A binder for this site on a thymidylate kinase from Pseudomonadota has to cover a chemically mixed surface. Helices, strands and loops meet here, placing nonpolar side chains beside charged ones and beside backbone groups that need hydrogen-bond partners. The problem is to bury the nonpolar patches without stranding a polar group or crowding the target.

Target sequence: MNAQFITLDGIDGAGKTTQLNVIRDWFAAQQLPVLFTREPGGTPLGEQLRNILLTPSSQVSLHTEALMMFAARRQHLEDVILPALASGTHVVSDRFTDATFAYQGGGRGLAYDKIQQLEQWVQDDLRPNLTFILDVPLEVSVARIEGSRQKDRFEQEDPAFFARVREAYLQRAQHAPERYAVINSNREKPEVKADIEAVLNRLFNR

The binder is a 114-residue nanobody, numbered sequentially along the chain, as is the target.

Starting sequence: QVQLQESGGGLVQAGGSLRLSCAASGSISSASTMGWYRQAPGKQREFVAISAGLVENYAGSVKGRFTISRDNAKNTVYLQMNSLEPEDTAVYYCNVARRTEAYWGQGTQVTVSA

Predicted starting complex, target first:
């Protein structure tokens, strides 16, 4: 089996940190080589761009925001993702291009064909083998964000923004159901864990 | 093309330390990942450590005891191995990779005696 590129996505407050730990534990139990990374980030340039993009006081136009996401993504592909896959190492990324379609596209109104053009230019034919979409009702997401320490630039958006982002994720999953696993994260931790492990077991023939 | 040569293996008592080195024939500053793997006799090669960009990971059995690093000026990749145990006995291979290609060393033997 070739090295797998797996991504984890969902609206803010959907519980990504908890489920990343489930995935980490699954890979450790299988004794499989894996790197866990994040976007924007994973490289010195990407972490600098992440700081700018998440800082509430940053003044970034919508097109510039998308370009910065893809700049970070290109560096990340070159330095981390593609070489790890070439070495036979699986990659799990906390967010990837689906997040750009959801947040910059669905949430902020950037035309999807613009994002598709950037995706093709930056990634060529590279796509995740599997994307987990963590889904929760909007009110659960909002409540979890309000319980956070300091909100980042995206977490400060209103509920209508997060509703559009959630819908964009679900529409993407509906249009390519073979690549996405939509996980209802508004359930008890063992139930969510079992679903994630079942998806991983199927992908790796376990 | 990059050729890799491991060194620093040997015999050590349990609880001891070793530092493996992996010299590259070409600059490793263009290599985007570096990794260490090991193989005990009759077993499959298993993952030990990997580093790429700002991220790294370790096999659970070595986490907290082993550290991967790189010195680009010396074209060398390292594995610092502390608190060695008999189950760490294996041939250790270094690996570096770029976007589409991966390179392997020939291996160095590490033997940990009780």

At the start, the binder's CDR2 lies against the target's L35 and T37 and the stretch from G42 to E47, while CDR1 and CDR3 meet the helix carrying P83. Each trial makes one or more replacements in the parent sequence, the best design up to that point. All structures and outcomes come from computational prediction, with no assay behind them.

## Trial 1: S32W

In the S32W variant, predicted recognition of the target is poorer than in the parent sequence. The binder's S32, in CDR1, only grazes the target's D79 and P83, and tryptophan finds no lasting contact. Elsewhere, the binder's I50 and A102 gain contacts, while its A97 and R99 lose the target's S87 and L82. The large ring apparently shifts the interface without contributing to it, and S32 stays.

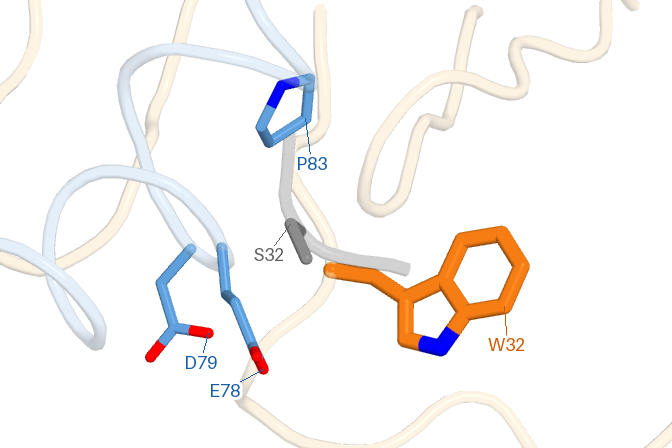
S32W near the target's E78, D79 and P83, with the old side chain in gray, the new one in orange and target residues in blue. Each close-up shows one of several predicted models, with close polar atoms joined by dashes; only those that persist from model to model count as bonds in the text.

## Trial 2: L54I+N57E

Variant L54I+N57E has higher predicted affinity than the parent sequence. Both positions are in CDR2. Isoleucine keeps what leucine had: a backbone-to-backbone hydrogen bond with the target's G42 and contact with G42, T43, P44 and E47.

The binder's N57 donates or accepts a hydrogen bond at the backbone of the target's V34. Glutamate instead bonds to the backbone of F36, rests against L35 and forms a salt bridge with R24. The binder's T33 also gains a bond to the target's D79 backbone, though a few nonpolar contacts lapse. The new charge pair is a plausible source of the gain, but the replacements are not tested apart. Both enter the parent sequence.

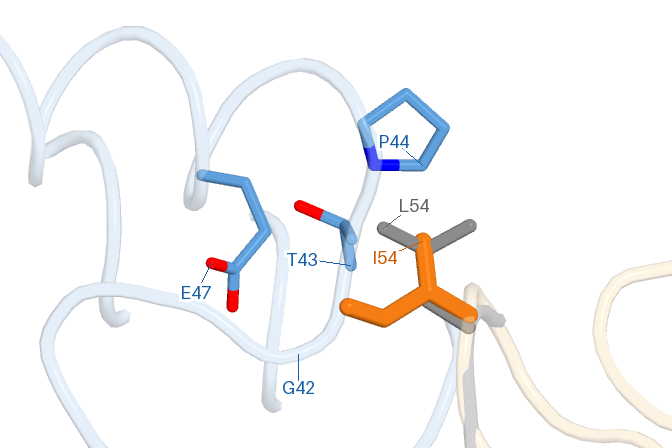
L54I beside the target's G42, T43, P44 and E47.

## Trial 3: T33I

Predicted affinity for the target is reduced after T33I. The binder's T33, in CDR1, touches the target's P83 and hydrogen-bonds to the D79 backbone. Isoleucine gives up that bond and spreads across V80, P83 and A84, while the binder's framework Y37 loses its bond to the target's S87 backbone. The longer side chain may be too much for the space against this helix, despite its wider contact. The parent sequence is retained.

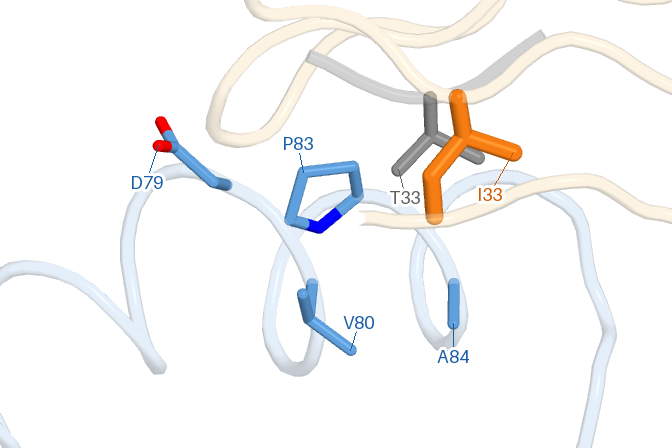
T33I with the target's D79, V80, P83 and A84.

## Trial 4: G53S+R98H

With G53S+R98H, the parent sequence is expected to be roughly matched as a binder. In CDR2, serine reaches the target's T43 and hydrogen-bonds to the G42 backbone, which glycine only brushes. However, the binder's neighboring I54 loses its own bond to G42, so one bond seems to be traded for another. In CDR3, histidine is as marginal to the target's P83 as arginine is. Neither replacement is kept.

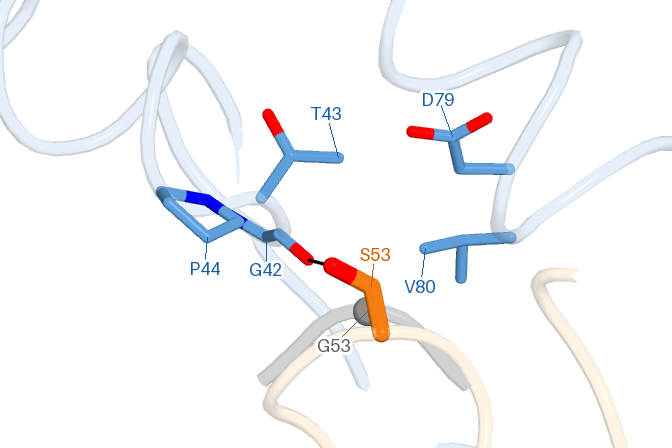
G53S among the target's G42, T43, P44, D79 and V80.

## Trial 5: S32D

The S32D variant is predicted to recognize the target less well than the parent sequence. Neither serine nor aspartate holds a persistent contact, so the contacts do not explain the loss. A negative charge near the target's E78 and D79 could be unfavorable. Together with S32W, this suggests a preference for a small, neutral residue, and serine remains.

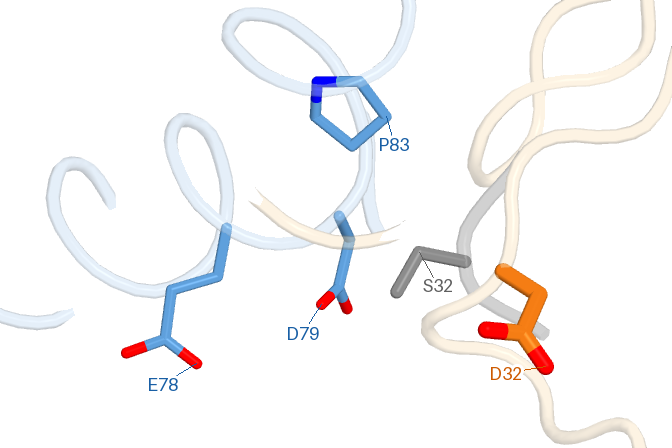
S32D near the target's E78, D79 and P83.

## Trial 6: V55F+E57D

For variant V55F+E57D, computed affinity is similar to that of the parent sequence. The binder's V55 touches the target's L35, whereas phenylalanine leaves L35 and extends over T37, R38 and G42. Aspartate preserves glutamate's salt bridge to R24, bond to the F36 backbone and contact with L35, and adds V34. There appears to be room for a ring at 55 and for a shorter acid at 57, although opposing effects could be cancelling. The pair is not carried forward.

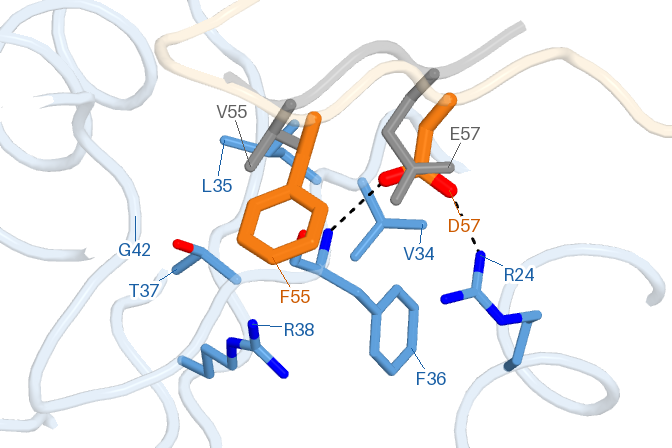
V55F and E57D along the target's V34 to R38, with R24 and G42.

## Trial 7: I50L+E57N

Modelled affinity is greatly reduced after I50L+E57N. In the parent sequence, the binder's I50 in CDR2 sits against the target's L35 and A84, and E57 pairs with R24. The variant cannot be placed reliably on the target, so its contacts are unknown. Asparagine removes the charge needed for the salt bridge, and leucine moves a branch point within a nonpolar contact. Since the starting design docks with N57, the lost charge may not be the whole explanation. Both replacements are dropped.

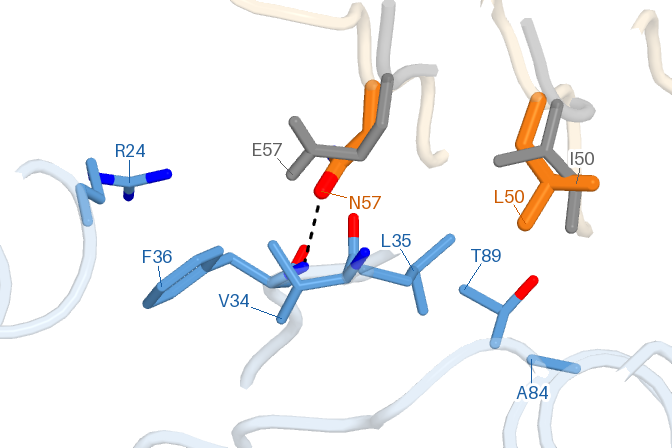
I50L and E57N with the target's R24, V34, L35, F36, A84 and T89.

## Trial 8: A52L

If A52L is made, the parent sequence is expected to be the better binder by a wide margin. The methyl group of the binder's A52, in CDR2, meets the target's V80. With leucine, no dependable arrangement of the complex emerges. The likely reading is that the chains approach too closely here for a longer side chain, even a nonpolar one. A52 stays.

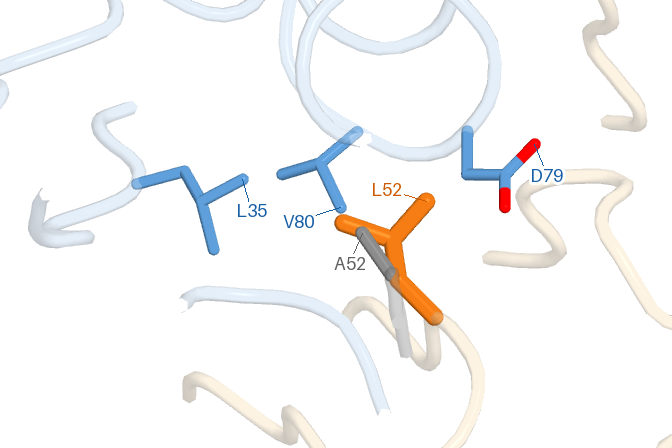
A52L beside the target's L35, D79 and V80.

## Trial 9: T33V

In the T33V variant, predicted recognition is improved over the parent sequence. Valine has nearly the shape of threonine, with a methyl in place of the hydroxyl. It keeps contact with the target's P83 and gives up the bond to the D79 backbone, which the binder's S32 now makes instead. The binder's I50 gains the target's T89, while A52 loses V80.

Both valine and isoleucine lack the hydroxyl, so its loss cannot alone explain their opposite outcomes. The inference is that this position suits a nonpolar side chain of about threonine's size. T33V joins the parent sequence.

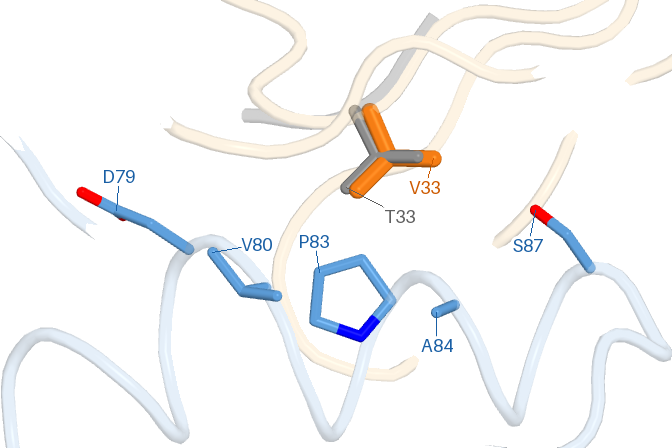
T33V with the target's D79, V80, P83, A84 and S87.

## Trial 10: A102Y

Variant A102Y has far lower predicted affinity than the parent sequence. The binder's A102, in CDR3, lies against the target's A86, a meeting of two very small side chains. With tyrosine the binding position becomes uncertain, plausibly because the ring cannot fit against the helix. Alanine is retained.

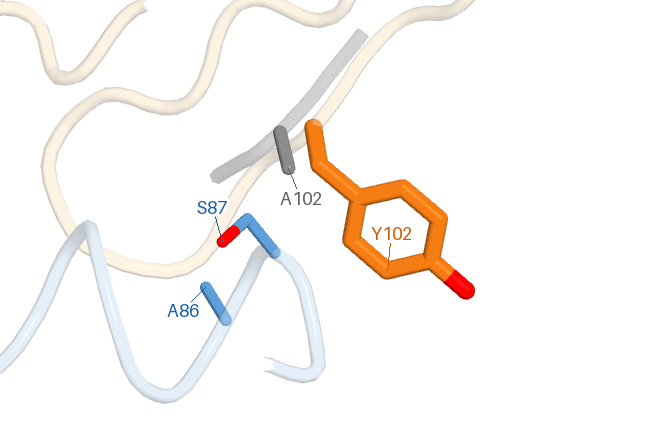
A102Y next to the target's A86 and S87.

## Trial 11: E57R

Expected affinity falls sharply after E57R. The binder's glutamate pairs with the target's R24, touches L35 and bonds to the F36 backbone. The arginine variant gives no trustworthy complex to inspect. Reversing the charge would set one positive group against another and remove the carboxylate as a hydrogen-bond acceptor, which probably accounts for the result. E57 stays.

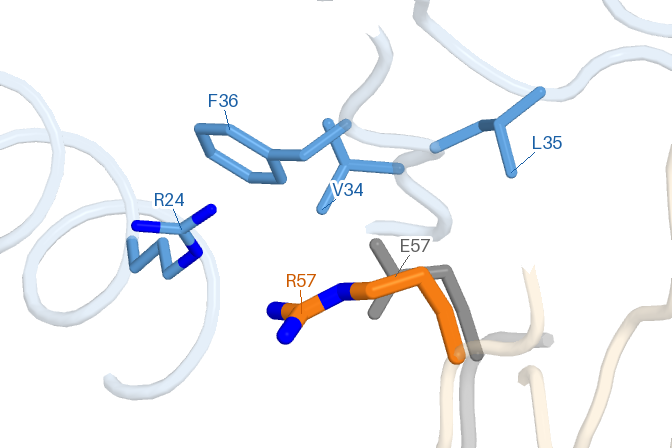
E57R with the target's R24, V34, L35 and F36.

## Trial 12: A102W

With A102W, the parent sequence is predicted to remain much the better binder. Tryptophan replaces the small contact between the binder's A102 and the target's A86, and again the nanobody has no well-defined placement. Two aromatic residues with the same outcome strengthen the inference that space is tight here. The replacement is discarded.

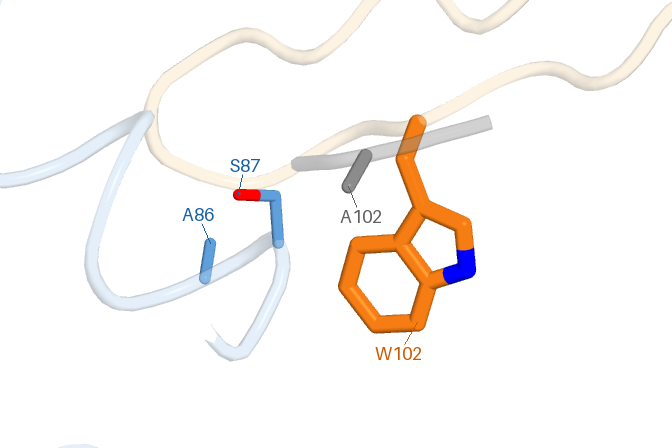
A102W next to the target's A86 and S87.

## Trial 13: R98E+R99I

In the R98E+R99I variant, modelled recognition is far poorer than in the parent sequence. In CDR3, the binder's R98 only skims the target's P83, but R99 lies against E78 and forms a salt bridge with it, despite the nearby positive charge of the target's R74. The variant docks differently, with I99 against the target's R108, G109 and R164, and E98 just reaching R164. Losing the salt bridge may release the original orientation, though the acid introduced at 98 could also contribute. Both arginines are kept.

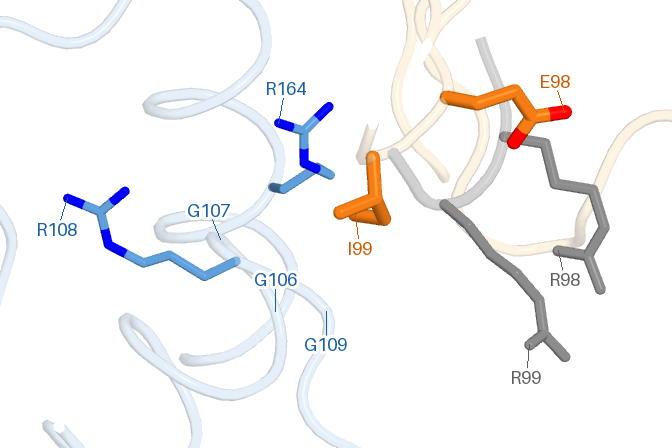
R98E and R99I with the target's G106 to G109 and R164, the old binder being laid onto the new pose.

## Trial 14: V55W+E101K

Variant V55W+E101K has higher computed affinity than the parent sequence. The binder's V55 reaches only the target's L35. Tryptophan keeps L35, extends across T37, R38 and G42, and hydrogen-bonds to T37, combining a broad ring with a polar NH group. The binder's A52 also gains L35. In CDR3, lysine, like glutamate, hardly meets the target's A86. The contacts point toward tryptophan, but an effect of the charge reversal cannot be excluded. Both replacements are carried forward.

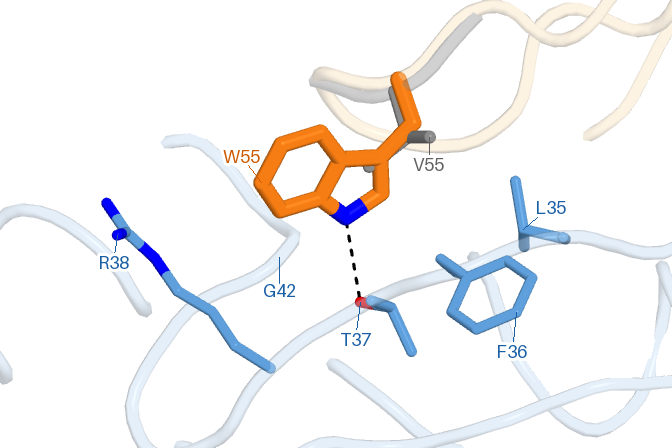
V55W over the target's L35, F36, T37, R38 and G42.

## Trial 15: I54L+W55F

Predicted affinity is reduced after I54L+W55F. Leucine makes the same contacts as isoleucine, including the backbone bond to the target's G42. Phenylalanine still covers the target's T37 and G42, but loses L35, R38 and the hydrogen bond to T37. This is consistent with the larger, hydrogen-bonding ring mattering at 55, although position 54 changes too. The parent sequence stands.

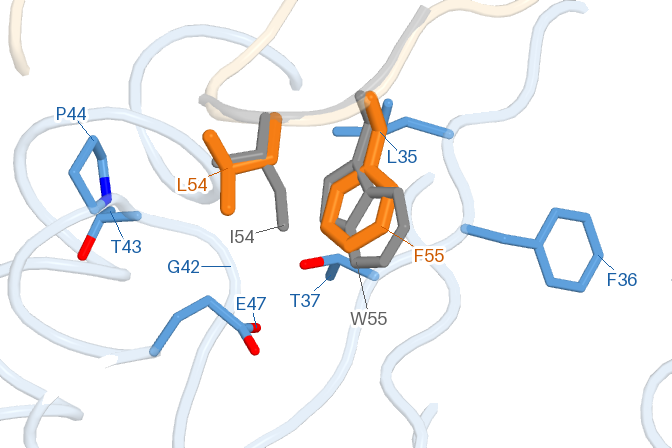
I54L and W55F with the target's L35 to T37, G42 to P44 and E47.

## Trial 16: E57W+A97Q

If E57W+A97Q is made, the parent sequence is expected to bind far better than the variant. Tryptophan removes the binder's acid opposite the target's R24, and glutamine puts a longer, polar side chain where A97, in CDR3, touches the target's P83. No credible placement results, and either change could be responsible. Neither is kept.

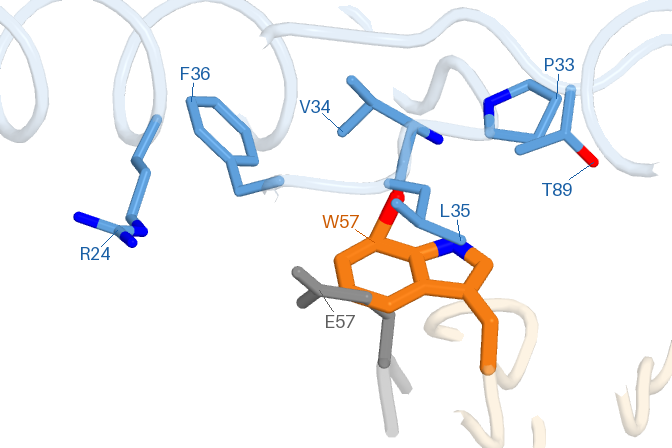
E57W with the target's R24, P33, V34, L35, F36 and T89.

## The resulting design

The best design overall comes from trial 14 and carries T33V+L54I+V55W+N57E+E101K. It is predicted to bind far better than the starting design, and its interface is modelled with confidence.

Final sequence: QVQLQESGGGLVQAGGSLRLSCAASGSISSASVMGWYRQAPGKQREFVAISAGIWEEYAGSVKGRFTISRDNAKNTVYLQMNSLEPEDTAVYYCNVARRTKAYWGQGTQVTVSA

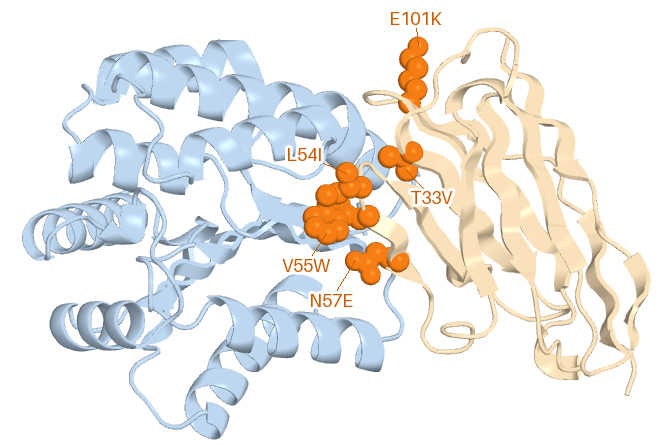
The whole final complex, with the target in pale blue, the binder in pale orange and side chains that differ from the start as orange spheres.

## What this target wants

The predictions favor a CDR2 that combines nonpolar cover with specific polar bonds. Binder position 57 suits an acid facing the target's R24 and F36 backbone: glutamate, or possibly aspartate. Position 55 suits tryptophan, spanning the target's L35 to G42 and bonding to T37. Position 54 holds a branched aliphatic residue against the target's G42 to E47, with its backbone bonded to G42. The binder's I50 and A52 add compact contacts with the target's T89 and L35.

Along the target's P83 helix, the predictions mostly favor small binder residues: serine at 32 by the D79 backbone, valine at 33, and alanine at 97 and 102. The binder's R99 supplies a salt bridge to the target's E78. From the framework, Y37 bonds to the target's S87 and T89, and F47 rests on the target's P33.

The predictions disfavor added bulk at binder positions 32, 33, 52 and 102, an acid at 32 and a positive charge at 57. Replacements at 50, 97 and 99 fare poorly only as parts of pairs, so the case for preserving those residues is less certain.